A binder for this CBM2 domain-containing protein from Saccharothrix has to cover a surface built mostly of β-strands, where exposed aromatic rings lie among threonines and asparagines. The chemical problem is to bury the rings while still giving their polar neighbours hydrogen-bond partners. All structures and outcomes here are computed by a structural model, so they are plausible but untested.

The target sequence: MITLTTTAAAAPAIGSSPVPAQVECRVEHTVTDFGFGFNALLKVTNTGPDPVTGWRVEFDLSPNAVIKTTFGGRFTSSSGHIQVNAPDWLPTLAPGRYANIGFNGSKPTGTGVTASNVTLDDVPCTT

The starting design, a 93-residue helical minibinder: MEELKSLSAEEAVKVLLRNLRAIVEDGRPSPEAEEAIDANLSFFGFSESEREELRRLYRRYGSRGEIDEFMKEAKKLIKRLLREHGFNVDFLQ

Co-folded model of the target and the binder:
């Protein structure tokens, strides 16, 4: 007759462990150059398992471009590094939900325009 | 250079239509949607009365979630307005 005792490896304290904040996102973006100006539309989707409340989208706008008009969020800057905060009517991105963040602006004719390094709450979004 | 000018004009209209679809698709509150529509049309140089025509189409179709009908009617309206300004809009077939 054999009694087998299994010693469980010490697992992290399951019910009391900090829940990892797992923000995951995807961005689909279009930047269109008119010569005299540009337009961009960033569709940022929460692809993670948790709601993202009070979300913040950030990206780098090419250095010669200046944002003139915006929609879809609360923009706090118009050139360089751009931060867009959740507007009052969309405070939370539930899993699978997205923000449509749009802007128009000006740039010197003949220069390129890019919007790159898109993050949601400091997490790089996939493309 | 002529090709770039023609393409840029065509691309500008395509961008406007794409932006209008994005605005009406995402379920934002009607006042925010009308503000976004107005800002986009103003950026492209439409007058207040022309912008109001499109906002009426939004209230009629887009605010009710009738996105494809809104886009169909918006495209027709934009073609008419551009013709009134002397633009050739045959590329909007």
């Amino acid at each position: 007759m054999i009694t087998l005792t299994t010693t469980a490896a010490a697992a992290p304290a399951i019910g009391s462990s900090p829940v990892p904040a797992q923000v995951e996102c995807r961005v689909e973006h279009t930047v269109t150059d008119f010569g005299f100006g540009f337009n961009a539309l960033l569709k940022v989707t929460n692809t993670g398992p948790d709601p993202v409340t009070g979300w913040r989208v950030e990206f780098d706008l090419s250095p010669n471009a200046v944002i003139k008009t915006t929609f879809g969020g609360r923009f706090t800057s118009s050139s360089g590094h751009i931060q867009v905060n959740a507007p009052d009517w969309l405070p939370t991105l539930a899993p699978g939900r997205y923000a449509n963040i749009g802007f128009n602006g000006s740039k010197p004719t003949g220069t390129g325009v890019t919007a790159s390094n898109v993050t949601l709450d400091d997490v790089p979004c996939t493309t | 250079m002529e090709e770039l000018k023609s393409l840029s004009a065509e691309e500008a209209v395509k961008v406007l239509l794409r932006n209008l679809r994005a605005i009406v698709e995402d379920g934002r509150p009607s006042p925010e949607a009308e503000e976004a529509i107005d800002a986009n049309l103003s950026f492209f140089g439409f007058s207040e009365s022309e912008r109001e025509e499109l906002r009426r189409l939004y209230r009629r179709y887009g605010s009710r979630g009738e996105i494809d009908e809104f886009m169909k009617e918006a495209k027709k309206l934009i073609k008419r307005l551009l013709r009134e300004h002397g633009f050739n809009v045959d590329f909007l077939q």

Every change is made in the binder and compared with the working design, the best so far.

## Round 1: position 26

D to N at position 26 appears, in the model, to improve binding. In helix 2, D26 only grazes target R97, Y98 and N100. N26 packs against target W89 and N100, and forms hydrogen bonds through its own backbone to R97 and to the backbone of N100. A neutral amide, able to donate as well as accept, probably suits this spot better than a carboxylate. N26 is kept.

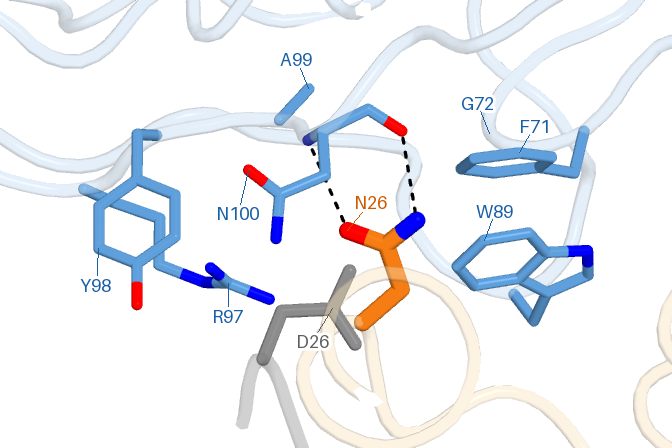
D to N at position 26 near target W89, R97 and N100, with the old side chain gray, the new one orange and target residues blue. Dashes in these pictures mark polar contacts in a single prediction; the text counts only contacts that most of the models share.

## Round 2: positions 18 and 29

Predicted binding under R to E at position 18 and P to L at position 29 is severely impaired. R18 had reached target T30, L41 and N39, and loop residue P29 had rested on target W89. The variant has no reliable pose, and either charge reversal or a loosened loop could be responsible. Both changes are dropped.

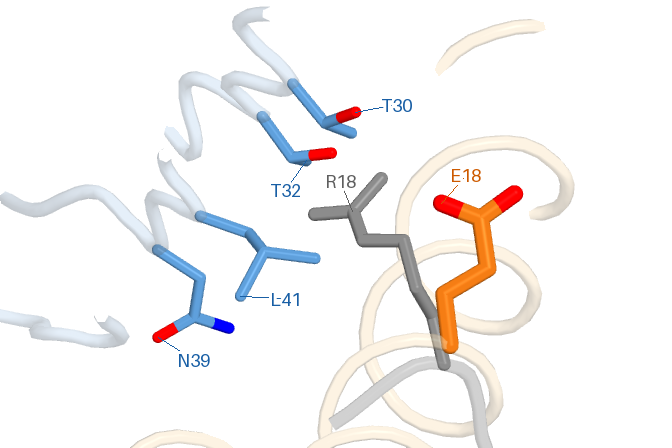
R to E at position 18, with target T30, T32, N39 and L41.

## Round 3: position 22

Once A to W at position 22 is in the sequence, affinity is expected to be far lower. A22 nestles against target L41, F71 and N100, with its backbone hydrogen-bonded to N100. The model cannot place the variant with confidence, probably because an indole overfills a space suited to a methyl group. A22 stays.

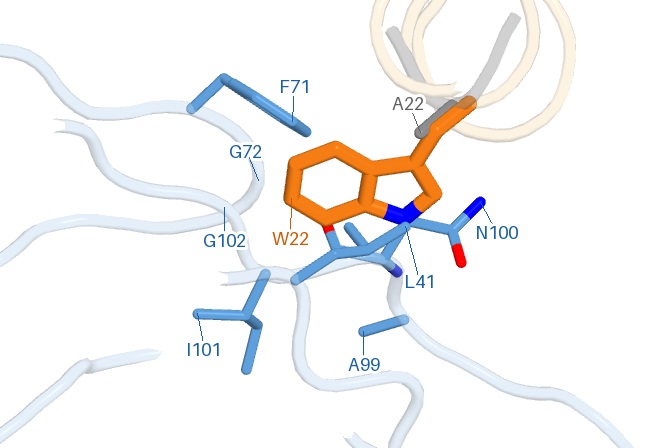
A to W at position 22, laid onto the earlier design's pose, with target L41, F71 and N100.

## Round 4: position 43

F to M at position 43 appears to have no real effect on predicted binding. Both side chains pack from helix 3 against target F34 and N104, suggesting that nonpolar bulk can serve without a ring. The working design keeps F43.

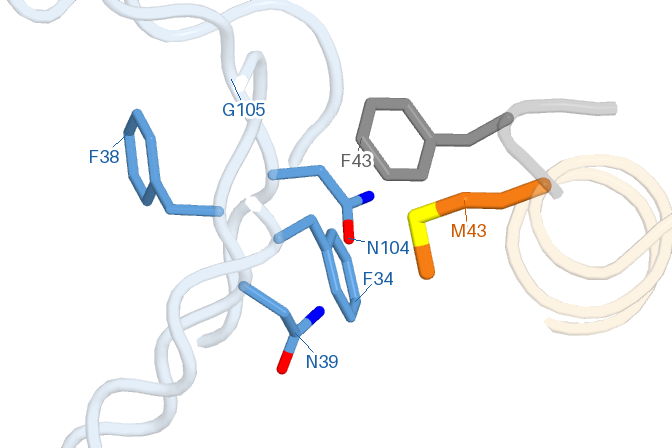
F to M at position 43, with target F34 and N104.

## Round 5: position 3

Predicted binding under E to I at position 3 is greatly improved. From helix 1, E3 touches target F36, whereas I3 covers both F34 and F36. A branched hydrocarbon likely shields these rings without the cost of stripping water from a charge. I3 joins the working design.

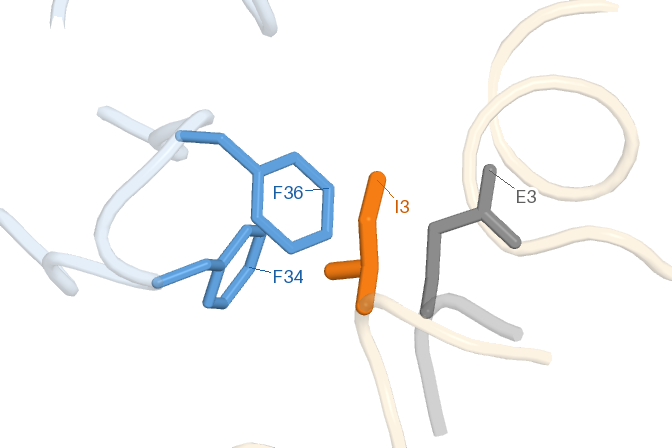
E to I at position 3, with target F34 and F36.

## Round 6: position 23

With I to V at position 23, affinity is expected to be lower. Both residues contact target F71 from helix 2, so the contacts alone do not explain the loss, though the shorter valine may cover the ring less fully. I23 stays.

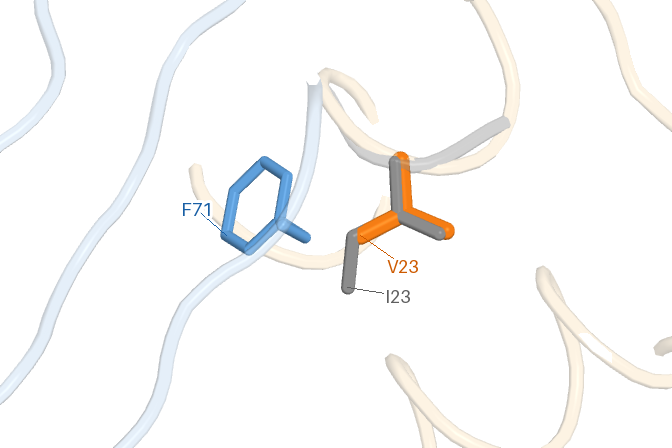
I to V at position 23, with target F71.

## Round 7: positions 4 and 28

L to F at position 4, together with R to E at position 28, appears to improve predicted binding. Neither L4 nor F4 touches the target consistently. In the loop, E28 packs against target W89, where R28 had no lasting contact, although binder E32 loses its hydrogen bond to W89. The credit cannot be divided, and both changes are carried forward.

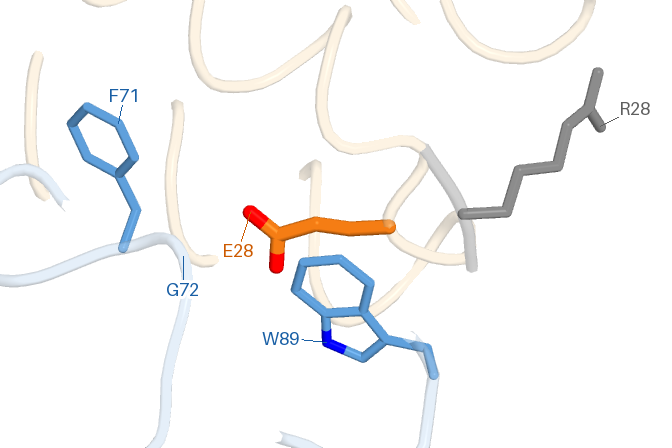
R to E at position 28, with target F71, G72 and W89.

## Round 8: position 25

Predicted binding under E to D at position 25 is essentially preserved. Either carboxylate hydrogen-bonds from helix 2 to target Y98 and N100, and D25 also packs against Y98. The acceptor group seems to matter more than its reach. E25 remains.

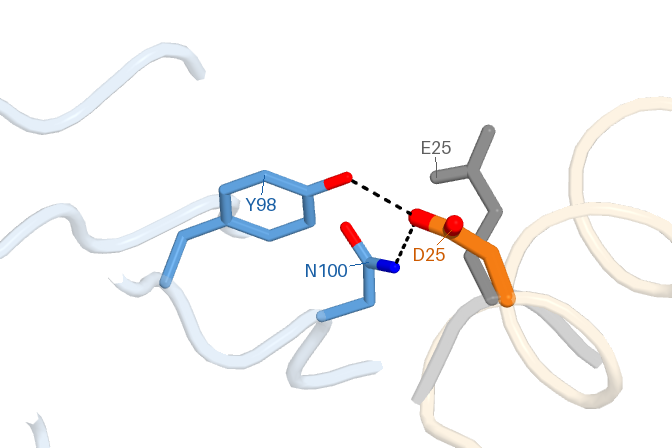
E to D at position 25, with target Y98 and N100.

## Round 9: positions 6 and 43

Once S to G at position 6 and F to H at position 43 are in place, computed affinity is lower. F43 spans target F34, K68, T69, N104 and G105, but the more polar H43 retains only F34. G6 loses serine's faint touch on target F34 and F36, and binder I3 leaves both rings, perhaps because glycine loosens helix 1. Either change could contribute, and neither is kept.

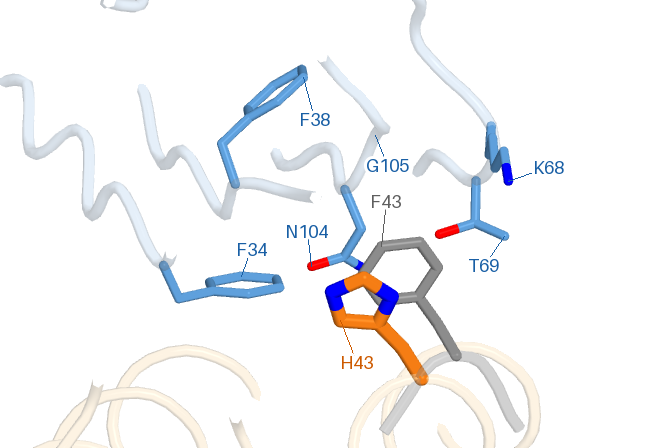
F to H at position 43, with target F34, K68, T69, N104 and G105.

## Round 10: position 18

R to A at position 18 appears to impair modelled binding. R18 lies across target T30 and L41 and hydrogen-bonds to T32, while A18 scarcely reaches L41. Arginine's long chain and donor tip seem well matched to this mixed surface, and it stays.

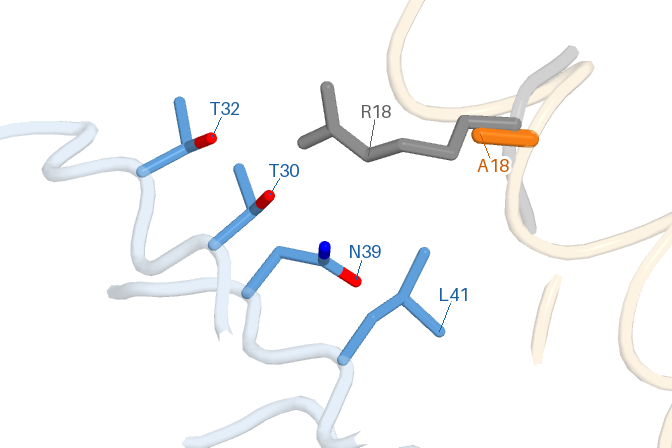
R to A at position 18, with target T30, T32 and L41.

## Round 11: position 40

Predicted binding under N to H at position 40 is about the same. Histidine reproduces the hydrogen bond from helix 3 to target N104, so either polar group seems adequate. N40 remains.

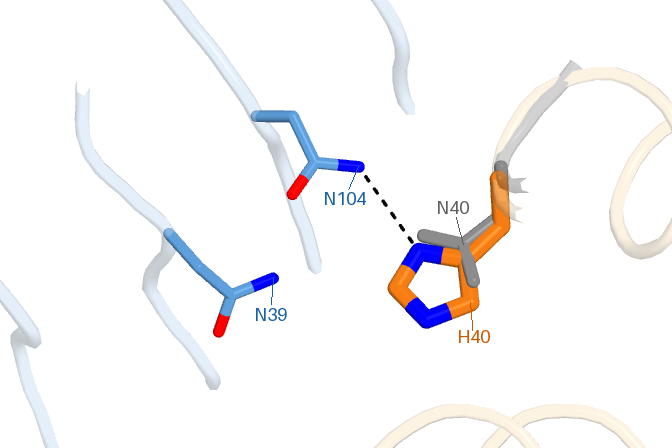
N to H at position 40, with target N39 and N104.

## Round 12: position 15

With V to R at position 15, affinity is expected to fall sharply. V15 packs from helix 2 against target T32 and N39, and the variant has no dependable pose. A long, charged side chain probably cannot fit there. V15 stays.

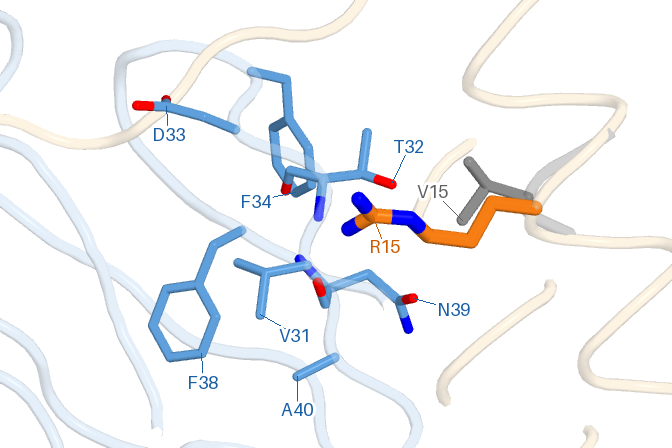
V to R at position 15, laid onto the earlier design's pose, with target T32, F34 and N39.

## Round 13: positions 26 and 43

N to M at position 26, with F to H at position 43, appears to impair predicted binding severely. M26 still packs on target W89 and N100, and adds A99, but loses the hydrogen bond to the N100 backbone. H43 touches only target N104. Histidine again covers less than phenylalanine, but its share of the loss is unknown. Both changes are dropped.

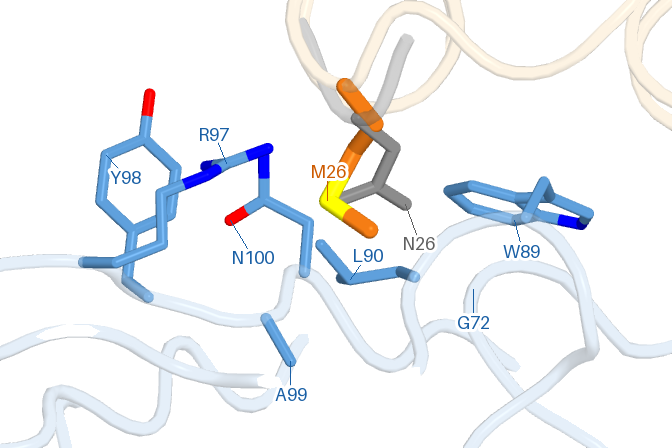
N to M at position 26, with target W89, R97, A99 and N100.

## Round 14: position 7

Predicted binding under L to F at position 7 is greatly impaired. Loop residue L7 packs on target T32 and F34, and F7 adds D33. Across the interface, however, binder N26 loses its bonds to target R97 and N100. The larger ring may shift the whole binder, gaining local contact at a distant cost. L7 stays.

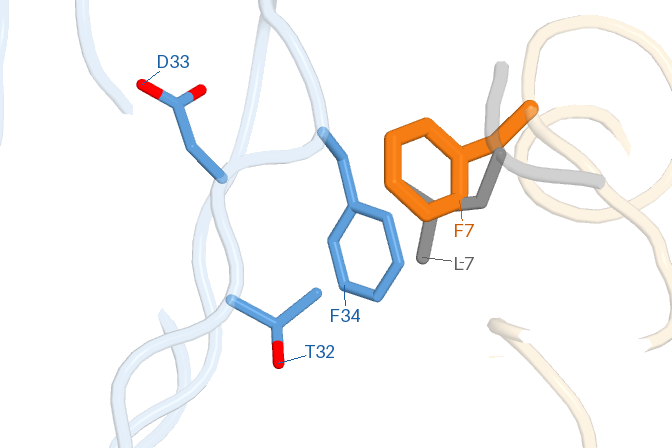
L to F at position 7, with target T32, D33 and F34.

## Round 15: position 43

Once F to Y at position 43 is in the sequence, affinity is predicted to be roughly unchanged. Y43 keeps target F34, N104 and G105 and hydrogen-bonds to the backbone of F38 and G105, but gives up K68 and T69. The gains and losses plausibly cancel. F43 remains.

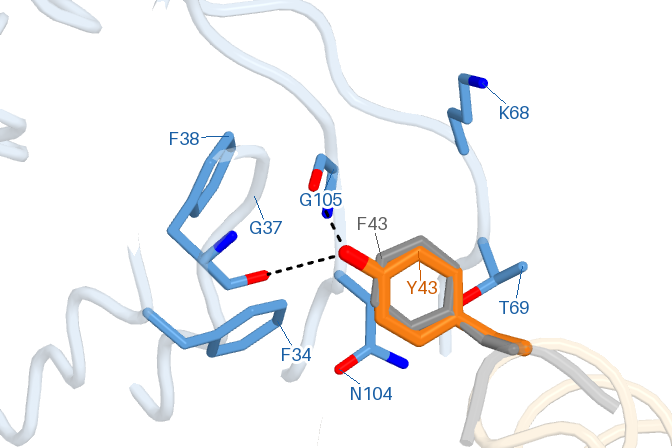
F to Y at position 43, with target F34, F38, N104 and G105.

## Round 16: positions 3 and 25

I to A at position 3, with E to R at position 25, appears to weaken predicted binding greatly. A3 keeps target F34 but loses F36. R25 merely brushes target Y98 and N100, where glutamate had accepted hydrogen bonds, and the backbone bonds from binder A22 and N26 disappear too. Both changes may contribute, and neither is kept.

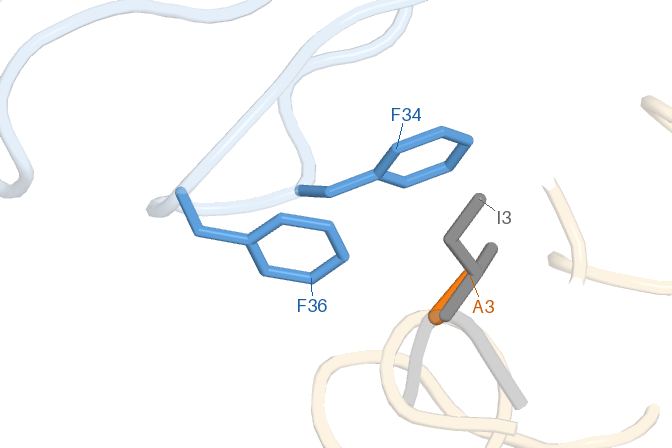
I to A at position 3, with target F34 and F36.

## Round 17: position 23

Predicted binding under I to F at position 23 is severely impaired. I23 rests on target F71, but the variant yields no trustworthy pose. Since the smaller valine also does worse, this space seems to demand a closely matched size and shape. I23 stays.

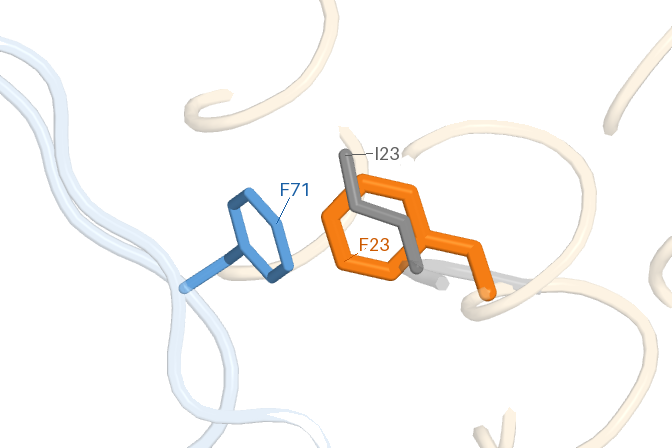
I to F at position 23, laid onto the earlier design's pose, with target F71.

## What the target wants

The best design is the one from round 7, carrying I3, F4, N26 and E28. It is predicted to bind far better than the start, with a confidently modelled interface.

Its sequence: MEIFKSLSAEEAVKVLLRNLRAIVENGEPSPEAEEAIDANLSFFGFSESEREELRRLYRRYGSRGEIDEFMKEAKKLIKRLLREHGFNVDFLQ

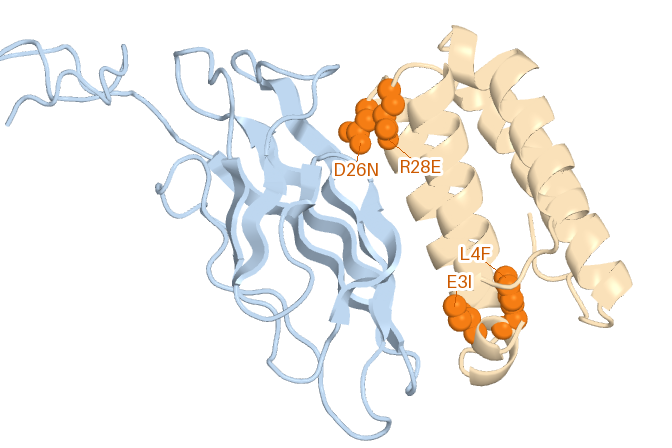
The final complex, with the target pale blue, the binder pale orange and side chains that differ from the start as orange spheres.

The predictions favor nonpolar cover for the target's phenylalanines: binder I3 on F34 and F36, L7 on F34, and I23 on F71. Position 43 accepts F, M or Y. Binder E28, P29 and E32 lie against target W89, though their separate contributions are untested.

For the polar patches, they favor arginine at binder position 18 near target T32, an acid at 25 facing Y98 and N100, asparagine at 26 against the N100 backbone, and N or H at 40 for N104.

They disfavor enlarging binder L7, V15, A22 or I23, and trimming R18 or I23. Histidine at 43 is also suspect, though it is tried only alongside other changes. Above all, the predictions favor covering the exposed rings while leaving helix 2 close enough to make its hydrogen bonds.